A methionine on one of the target's helices is the most distinctive residue of this site: three separate side chains of the starting binder converge on it. The target is a HEPN domain-containing protein from Enterobacterales, or possibly one domain of it, and the binder is a nanobody. The structures and binding effects below were all predicted by computation; none were measured.

Target sequence: MMPVTADDFLKSALSFEDCRHEMTLRNRVSRAYYGAYLLARDVQIASKIKAPNGRGGVHAQLIDYYRQEMNPEMGSVSQREIAGLLSMAKVLRTKADYKLNILIPASDGSTAVRCAQDVHLIIKNHG

Starting binder sequence: DVQLVESGGGLVQPGGSLRLSCAASESNFSKFSRAWYRQGPGEQRELVAVIWLDGFTNYADSVKGRFTISRDNAKNMVYLLMSNLRPEDTAVYYCNRFSDSPWGQGTQVTVSS

Predicted starting complex, target first:
Amino acid sequence: MMPVTADDFLKSALSFEDCRHEMTLRNRVSRAYYGAYLLARDVQIASKIKAPNGRGGVHAQLIDYYRQEMNPEMGSVSQREIAGLLSMAKVLRTKADYKLNILIPASDGSTAVRCAQDVHLIIKNHG
Amino acid sequence: DVQLVESGGGLVQPGGSLRLSCAASESNFSKFSRAWYRQGPGEQRELVAVIWLDGFTNYADSVKGRFTISRDNAKNMVYLLMSNLRPEDTAVYYCNRFSDSPWGQGTQVTVSS
């Protein structure tokens, strides 16, 4: 019984339509990233294998979990693709959330959404 | 365990064309999406183009209509065909598998009159 899920974050990102307002675009990118991140984290938690305690924050550590193919129930290529998709979306999210002095391109929105959709698809087809 | 070698850069006049190449030493090359990035002087690295596994492509707004990403899975190659080049396209260009592997040295593109 959860108030929200990772899917709700992706649905929120998809609810932002093509618009010219900078914050709408930034919100789309951020919600898409977290939709991917939270689902990938749920899978890592369910695996009962902790992400590596390496450099960077919890986002980088989750990406390293997939890059190092640490989930024995998921194929090597699937894990490495998830790592790549999360890495791409994380860069876009960092710009959208923290770089106040730049305008982000509209293509960042569509790319972040595609990354999140692909993460969800890989996990759904593997589960 | 992945090496990426970018080439094809150079000095070109505005309006000119270049084709960048990226050789990847990866056994599962065809199973990953590929991207080109660029980094201008004093700027952060930015995404330029993506080619997804299904062949769909995305482009940064600043290059859409002028740049074309493609791949040759038989040769483990990714390409970026750049046309109608502008001075603001001046940057070091890199290919990568979504920033999840080490960056290569890149290839310098300089557009000046």
């Amino acid at each position: 019984m959860m108030p929200v899920t990772a899917d709700d974050f992706l649905k929120s990102a998809l609810s932002f339509e093509d618009c010219r307002h900078e914050m709408t675009l930034r919100n789309r990118v951020s919600r898409a990233y977290y939709g991917a991140y939270l689902l990938a984290r749920d899978v890592q938690i369910a695996s009962k294998i902790k992400a590596p305690n390496g450099r960077g924050g919890v986002h980088a550590q989750l990406i390293d979990y997939y890059r190092q193919e640490m989930n024995p129930e998921m194929g090597s290529v699937s894990q490495r693709e998830i790592a790549g998709l999360l890495s791409m979306a994380k860069v876009l999210r960092t710009k959208a959330d923290y770089k106040l002095n730049i305008l982000i391109p509209a293509s960042d929105g569509s790319t972040a959404v595609r990354c999140a959709q692909d993460v969800h698809l890989i996990i759904k087809n593997h589960g | 365990d992945v090496q990426l070698v970018e080439s094809g850069g150079g000095l070109v006049q505005p309006g000119g064309s270049l084709r960048l190449s990226c050789a990847a030493s990866e056994s599962n090359f065809s199973k990953f999406s590929r991207a080109w990035y660029r980094q201008g002087p004093g700027e952060q690295r930015e995404l330029v183009a993506v080619i997804w596994l299904d062949g769909f492509t995305n482009y940064a707004d600043s290059v859409k209509g002028r740049f074309t990403i493609s791949r040759d899975n038989a040769k483990n190659m990714v390409y970026l065909l750049m046309s109608n080049l502008r001075p603001e396209d001046t940057a070091v260009y890199y290919c990568n598998r979504f920033s999840d592997s080490p960056w290569g040295q890149g290839t310098q593109v300089t557009v000046s009159s």

Numbering runs sequentially along each chain, not by an antibody scheme. The methionine is the target's M88, and the binder's Y37, L47 and F98 packed on it. Around it the target offered greasy ground (V77, L85), positive charges (R67, R80, R114) and negative ones (E81, D118). The binder's W52 lay on L85, R114 and C115, its D54 formed a salt bridge with R114, and its N58 hydrogen-bonded to S110. Each candidate below was built on the template, the best design so far, and became the template only if it was predicted to be better.

It was F98→I with D100→Y, both in CDR3, that was evaluated first, and the resulting candidate was predicted to be about as tight a binder as the template, which stayed in place. F98 had packed on the target's G84, L85 and M88; I98 kept G84 and M88. D100 had packed on R67, whereas Y100 found no steady contact. Isoleucine is still greasy, which may be why so little changed.

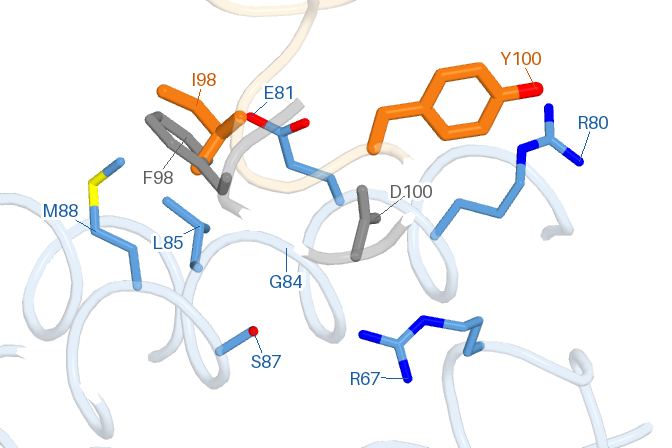
Binder replacements F98→I and D100→Y near target residues R67, G84, L85 and M88, with the old side chains in gray, the new ones in orange and the target in blue. Throughout, dashed lines are the polar contacts of just the one model drawn; the description keeps to bonds found in a majority of the models.

Carrying W52→F and L53→F in CDR2 and S99→D in CDR3, the complex was predicted to be far more stable than the template, and this candidate became the new template. F52 kept the contacts of W52 with L85, R114 and C115. L53 had only grazed E81, but F53 packed on E81, D118 and I122. D99 made only marginal contacts. Elsewhere, the backbone of S33 hydrogen-bonded to E81 and F56 packed on R114, although D54 now sat near the like charge of D118. The larger ring at 53 plausibly helped, but the three replacements were not separated.

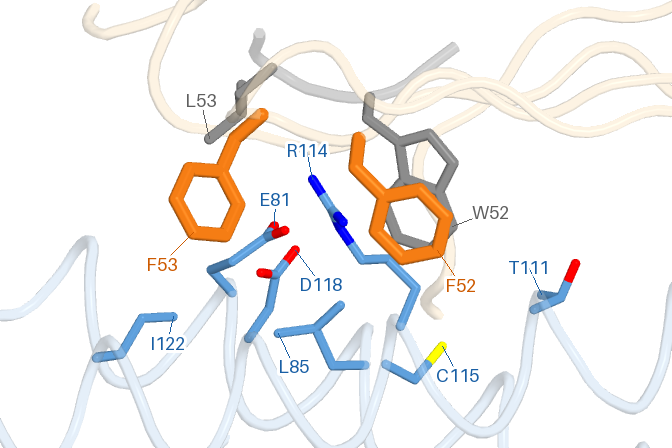
Binder replacements W52→F and L53→F near target residues E81, L85, R114, D118 and I122.

For the variant with F52→Y, F53→G and F56→L, all in CDR2, predicted affinity fell far below that of the template, which was kept. The model gave no trustworthy placement, so new contacts could not be read. The template's F53 had packed on E81, D118 and I122, and its F56 on R114. Glycine has no side chain to replace the ring at 53, a likely part of the loss.

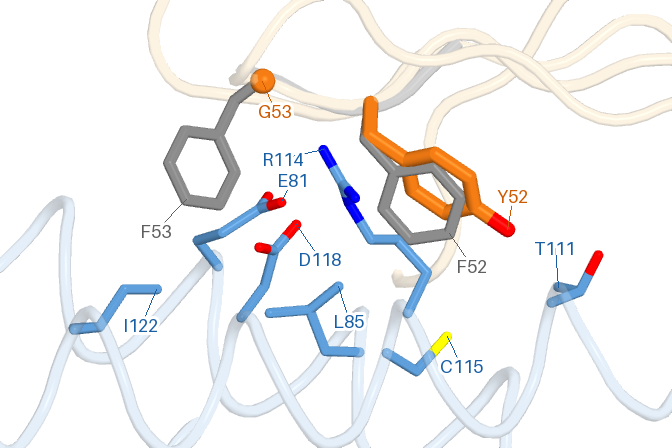
Binder replacements F52→Y and F53→G, laid onto the earlier design's pose, near target residues E81, L85, R114, C115 and D118.

Next, F32→Y in CDR1 and F56→S in CDR2 were evaluated together, and the candidate was predicted to be a clearly tighter binder than the template, whose place it took. Y32 still packed on V77, R80 and E81. S56 exchanged packing on R114 for a hydrogen bond, and a small polar residue may suit that charged arginine. The binder also shifted: E26 gained a salt bridge with R80, A35 reached M88 and Y37 reached V91, while N28 and K31 left V77 and L47 left M88.

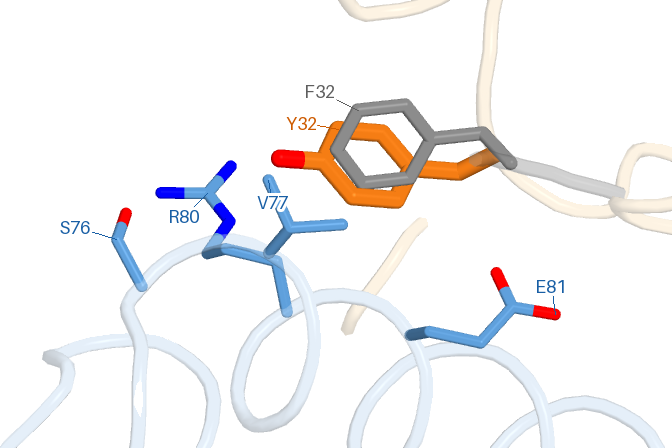
Binder replacement F32→Y near target residues V77, R80 and E81.

Carrying D99→N, D100→S and S101→G in CDR3, the complex was predicted to be far less stable than the template, which stayed. D99 had formed a salt bridge with R67, despite lying near D64, and its backbone had hydrogen-bonded to S87; D100 had paired with K90. N99 merely brushed S87, M88 and V91, S100 skimmed R67, and G101 touched nothing steadily. The pose moved and E26 lost R80. Removing two negative charges that faced positive partners probably hurt, though their shares are unknown.

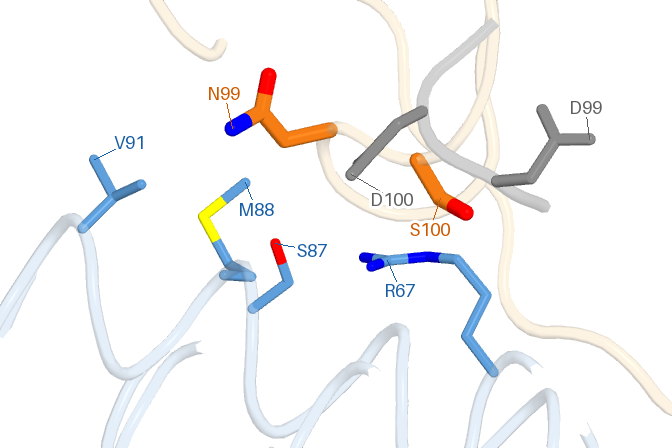
Binder replacements D99→N and D100→S, with the old binder laid onto the new pose, near target residues R67, S87, M88 and V91.

For the Y32→M, F53→L variant, predicted affinity fell far below the template's, and the template was retained. Y32 had packed on V77, R80 and E81, but M32 held only R80. F53 had covered V77 and E81; L53 kept E81 alone. E26 lost its salt bridge with R80, while K31 gained V77 and F98 gained A83. Losing two aromatic rings probably reduced the coverage here.

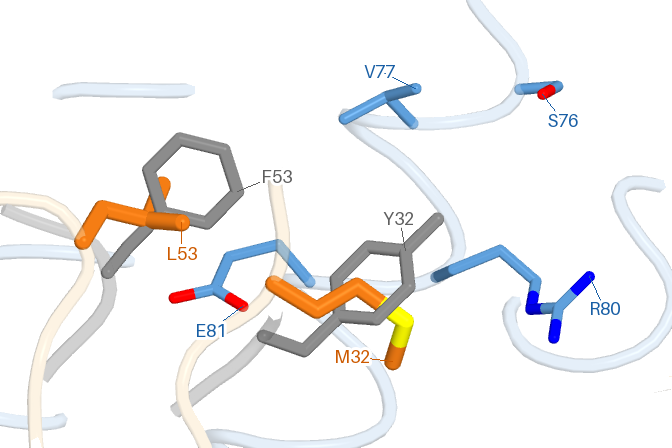
Binder replacements Y32→M and F53→L near target residues V77, R80 and E81.

It was D54→S in CDR2 with S101→G in CDR3 that came next, and the candidate was predicted to be a looser binder than the template, by a plain margin; the template stood. D54 had formed a salt bridge with R114, whereas S54 hydrogen-bonded to D118. S101 had made little contact and G101 made none. In a shifted pose, E26 lost R80, Y32 lost E81 and A35 lost M88, while N28 and K31 gained V77 and F52 gained C115. These exchanges do not clearly explain the drop.

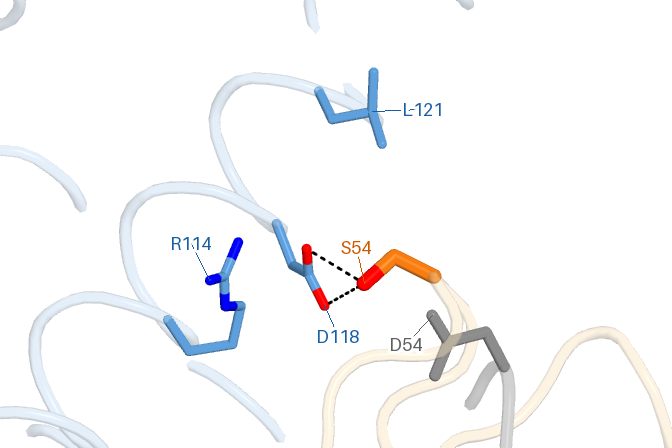
Binder replacement D54→S near target residues R114, D118 and L121.

Carrying S33→N and R34→I in CDR1 and N96→H in CDR3, the complex was predicted to be far less stable than the template, which remained. In the template, S33 hydrogen-bonded to E81 through both backbone and side chain, while R34 and N96 only brushed M88. The candidate had no dependable pose. Asparagine is bulkier than serine and may have disturbed the E81 contact, but that is a guess.

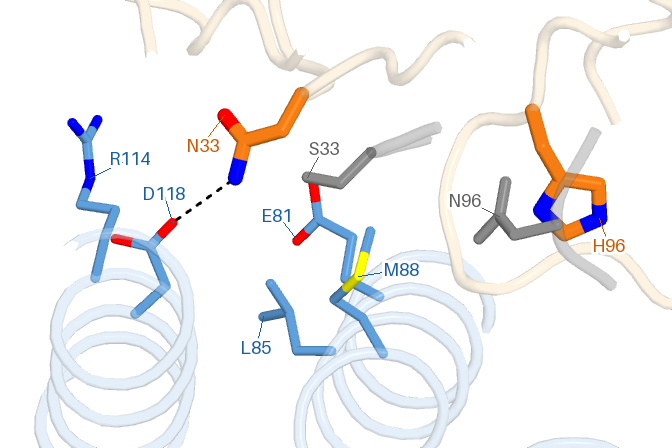
Binder replacements S33→N and N96→H near target residues E81, L85 and M88.

For the variant with Y32→V, S33→R and N58→L, predicted affinity dropped far below the template's, and nothing was carried forward. Again no placement could be relied on. N58 had hydrogen-bonded to S110 and T111, which a leucine side chain cannot do; that may account for some of the loss.

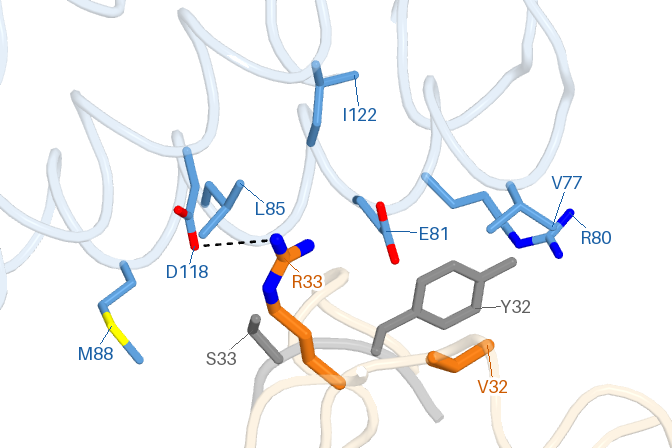
Binder replacements S33→R and Y32→V near target residues V77, R80, E81 and M88.

R34→I, F52→E and D100→F were then evaluated together, and the candidate was predicted to be a far looser binder than the template, which was kept. The template's F52 packed on R114, and its D100 packed on A60 and paired with K90. The new pose was too uncertain to interpret. Phenylalanine cannot supply the charge that D100 offered K90, one possible cost among three.

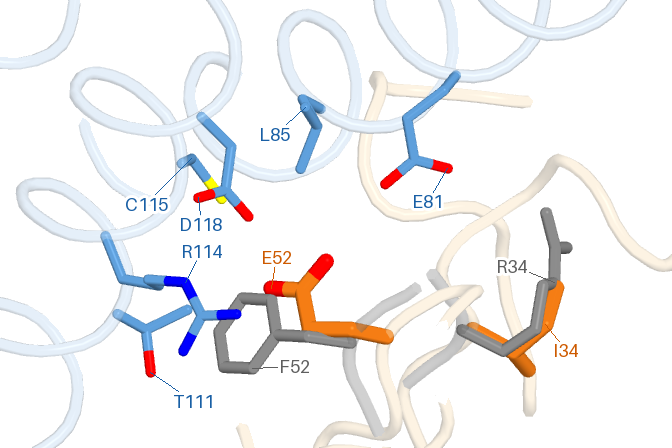
Binder replacements F52→E and R34→I, laid onto the earlier design's pose, near target residues L85, R114, C115 and D118.

Carrying E26→K, Y32→L and F52→H, the complex was predicted to be far less stable than the template, which held its place. E26 had formed a salt bridge with R80; K26 made no steady contact, probably because like charges repel. L32 kept R80 and E81 but lost V77, and H52 still packed on R114. With the pose shifted, F53 left V77 and E81, and N58 lost its hydrogen bond to S110. K31 gained V77 and L47 gained M88.

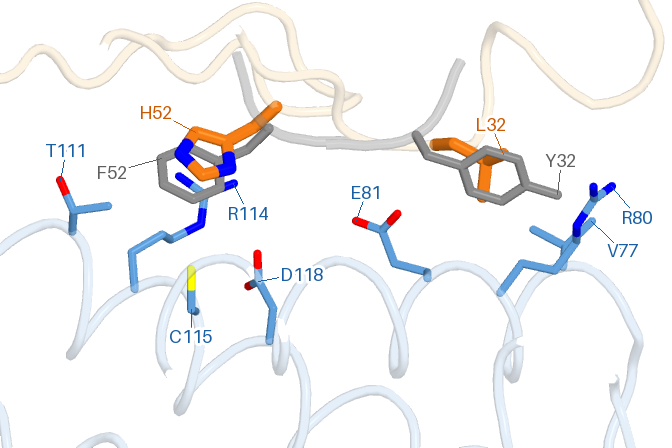
Binder replacements Y32→L and F52→H near target residues V77, R80, E81 and R114.

For the F98→I, D99→N variant, predicted affinity fell far below that of the template, which was retained. I98 left R67 for G84 and M88. N99 packed on S87 but lost both the salt bridge with R67 and the backbone hydrogen bond to S87. E26 lost R80 as the binder moved. The missing charge at 99 is the likelier culprit, since F98→I had been nearly neutral in other company on the first template.

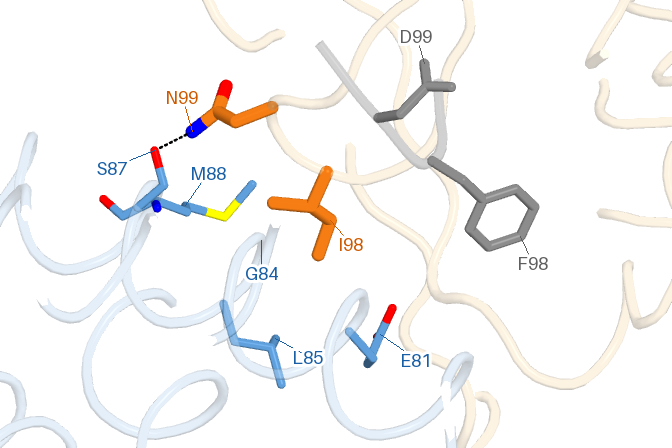
Binder replacements D99→N and F98→I, with the old binder laid onto the new pose, near target residues G84, L85, S87 and M88.

It was V50→I in CDR2 with R97→H in CDR3 that was evaluated next, and the candidate was predicted to be a far looser binder than the template, which stayed. V50 had packed on M88, while I50 packed on T111. R97 had grazed S87, while H97 hydrogen-bonded to E81. The pose shifted, with Y32 leaving E81 and A35 leaving M88, although N28 and K31 gained V77. The contacts do not account for so large a fall.

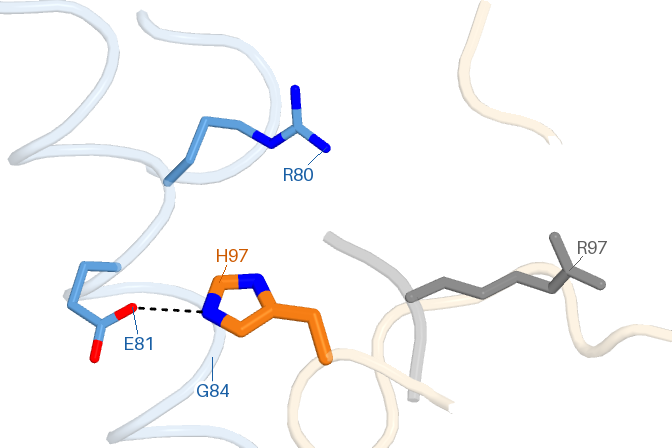
Binder replacement R97→H, with the old binder laid onto the new pose, near target residues R80, E81 and G84.

Carrying F53→L and F98→R, the complex was predicted to be plainly less stable than the template, which was not displaced. L53 kept E81 but lost V77. R98 still packed on R67, now with like charges close together, and that repulsion may have contributed. N58 lost its bond to S110 and D99 its backbone bond to S87, while N28 and K31 gained V77 and L47 gained M88.

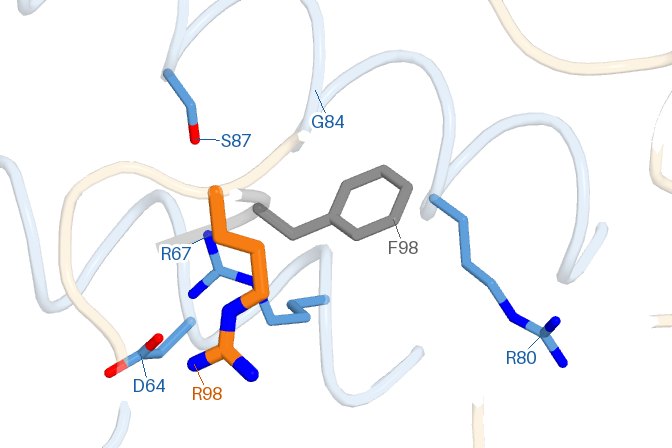
Binder replacement F98→R near target residues D64, R67, R80 and G84.

For the D54→S, N58→D variant, predicted affinity fell plainly below the template's, so the template stayed. S54 exchanged the salt bridge with R114 for a hydrogen bond to D118. D58 kept S110 and T111, and added a hydrogen bond to the backbone of T111. The binder shifted, E26 lost R80 and A35 lost M88. Position 58 had gained contacts, so they do not explain the decline.

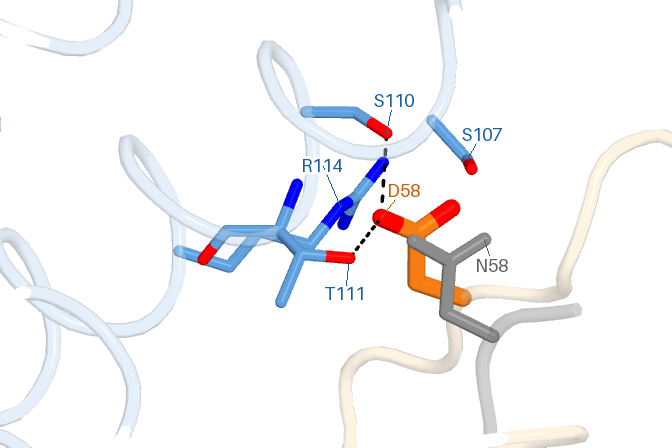
Binder replacement N58→D near target residues S107, S110, T111 and R114.

E26→T, F52→L and S56→D were evaluated together, and the candidate was predicted to be a far looser binder than the template, which was kept. The model found no convincing pose. F52 had packed on R114 and S56 had hydrogen-bonded to it. Aspartate could in principle have paired with R114, so charge at 56 alone does not explain the result.

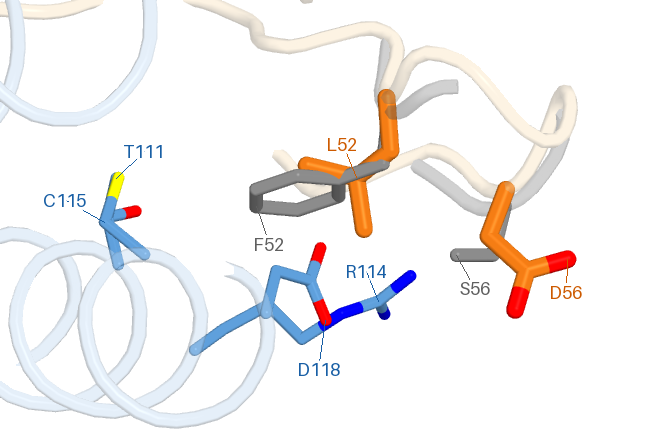
Binder replacements F52→L and S56→D, laid onto the earlier design's pose, near target residues T111, R114, C115 and D118.

Carrying F52→M, D54→N and N58→M, all in CDR2, the complex was predicted to be far less stable than the template, which remained. The predicted placement was unreliable. Methionine could not reproduce the hydrogen bonds of N58 to S110 and T111, and neutral N54 could not keep a salt bridge with R114. Either loss may have mattered.

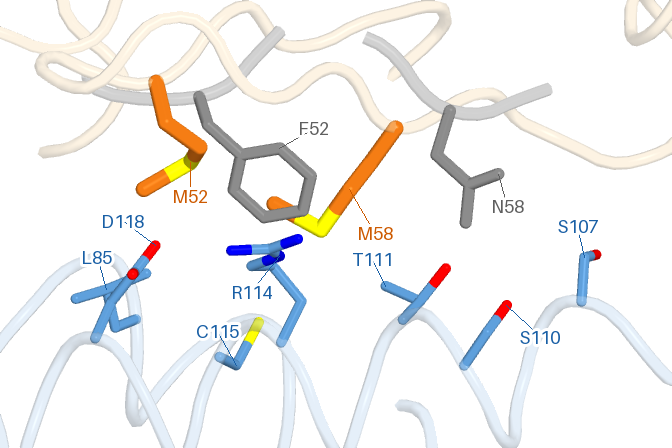
Binder replacements F52→M and N58→M near target residues L85, S110, T111 and R114.

For the K31→R, D54→S, F98→L variant, predicted affinity rose clearly above the template's, and it became the new template. K31 had lacked a steady contact, but R31 packed on V77. S54 hydrogen-bonded to D118 in place of the salt bridge with R114. L98 left R67 for G84, L85 and M88, where a greasy side chain plausibly fits well. N28 regained V77, L47 regained M88 and F52 regained C115, while E26 lost R80 and Y32 lost R80 and E81. D54→S had twice accompanied a decline, so the gain cannot be pinned on it.

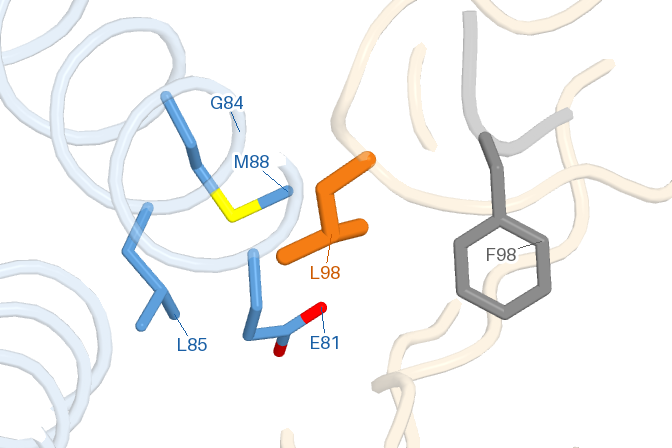
Binder replacement F98→L, with the old binder laid onto the new pose, near target residues E81, G84, L85 and M88.

That candidate was the best overall, with predicted binding far better than the starting design's and a confidently placed interface.

Final binder sequence: DVQLVESGGGLVQPGGSLRLSCAASESNFSRYSRAWYRQGPGEQRELVAVIFFSGSTNYADSVKGRFTISRDNAKNMVYLLMSNLRPEDTAVYYCNRLDDSPWGQGTQVTVSS

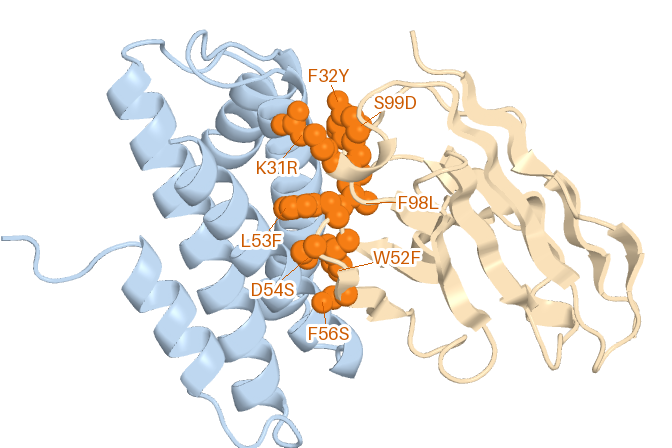
The whole final complex, with the target in pale blue, the binder in pale orange and the side chains that differ from the start as orange spheres.

What, then, does this target want from a binder? The predictions favor a greasy center. F52 on L85, R114 and C115 is best left as phenylalanine: replacing it with Y, E, H, L or M always coincided with a large predicted loss, though never alone. F53, on E81, D118, L121 and I122, also favors a large aromatic ring; leucine and glycine fared worse, again in company. At 98, leucine facing G84, L85 and M88 looks best, isoleucine gave mixed results, and arginine is better avoided.

Around that center, polar groups should match their partners. D99 wants to stay negative: it paired with R67 earlier and with R80 in the final design, and both candidates with asparagine there fell far. Small S33 suits E81, S56 suits R114, and N58 suits S110 and T111; every replacement of these three in the later templates coincided with a predicted loss. D61, never varied, hydrogen-bonded to A106 and S107. At the edge, N28, R31 and Y32 cover V77.

Two cautions remain. Positive charge brought toward R67 or R80 looks unwise. And position 54 depends on its setting: serine bonded to D118 in two weaker candidates as well as in the best one. The salt bridge of E26 with R80 seems dispensable too, since the best design lacks it.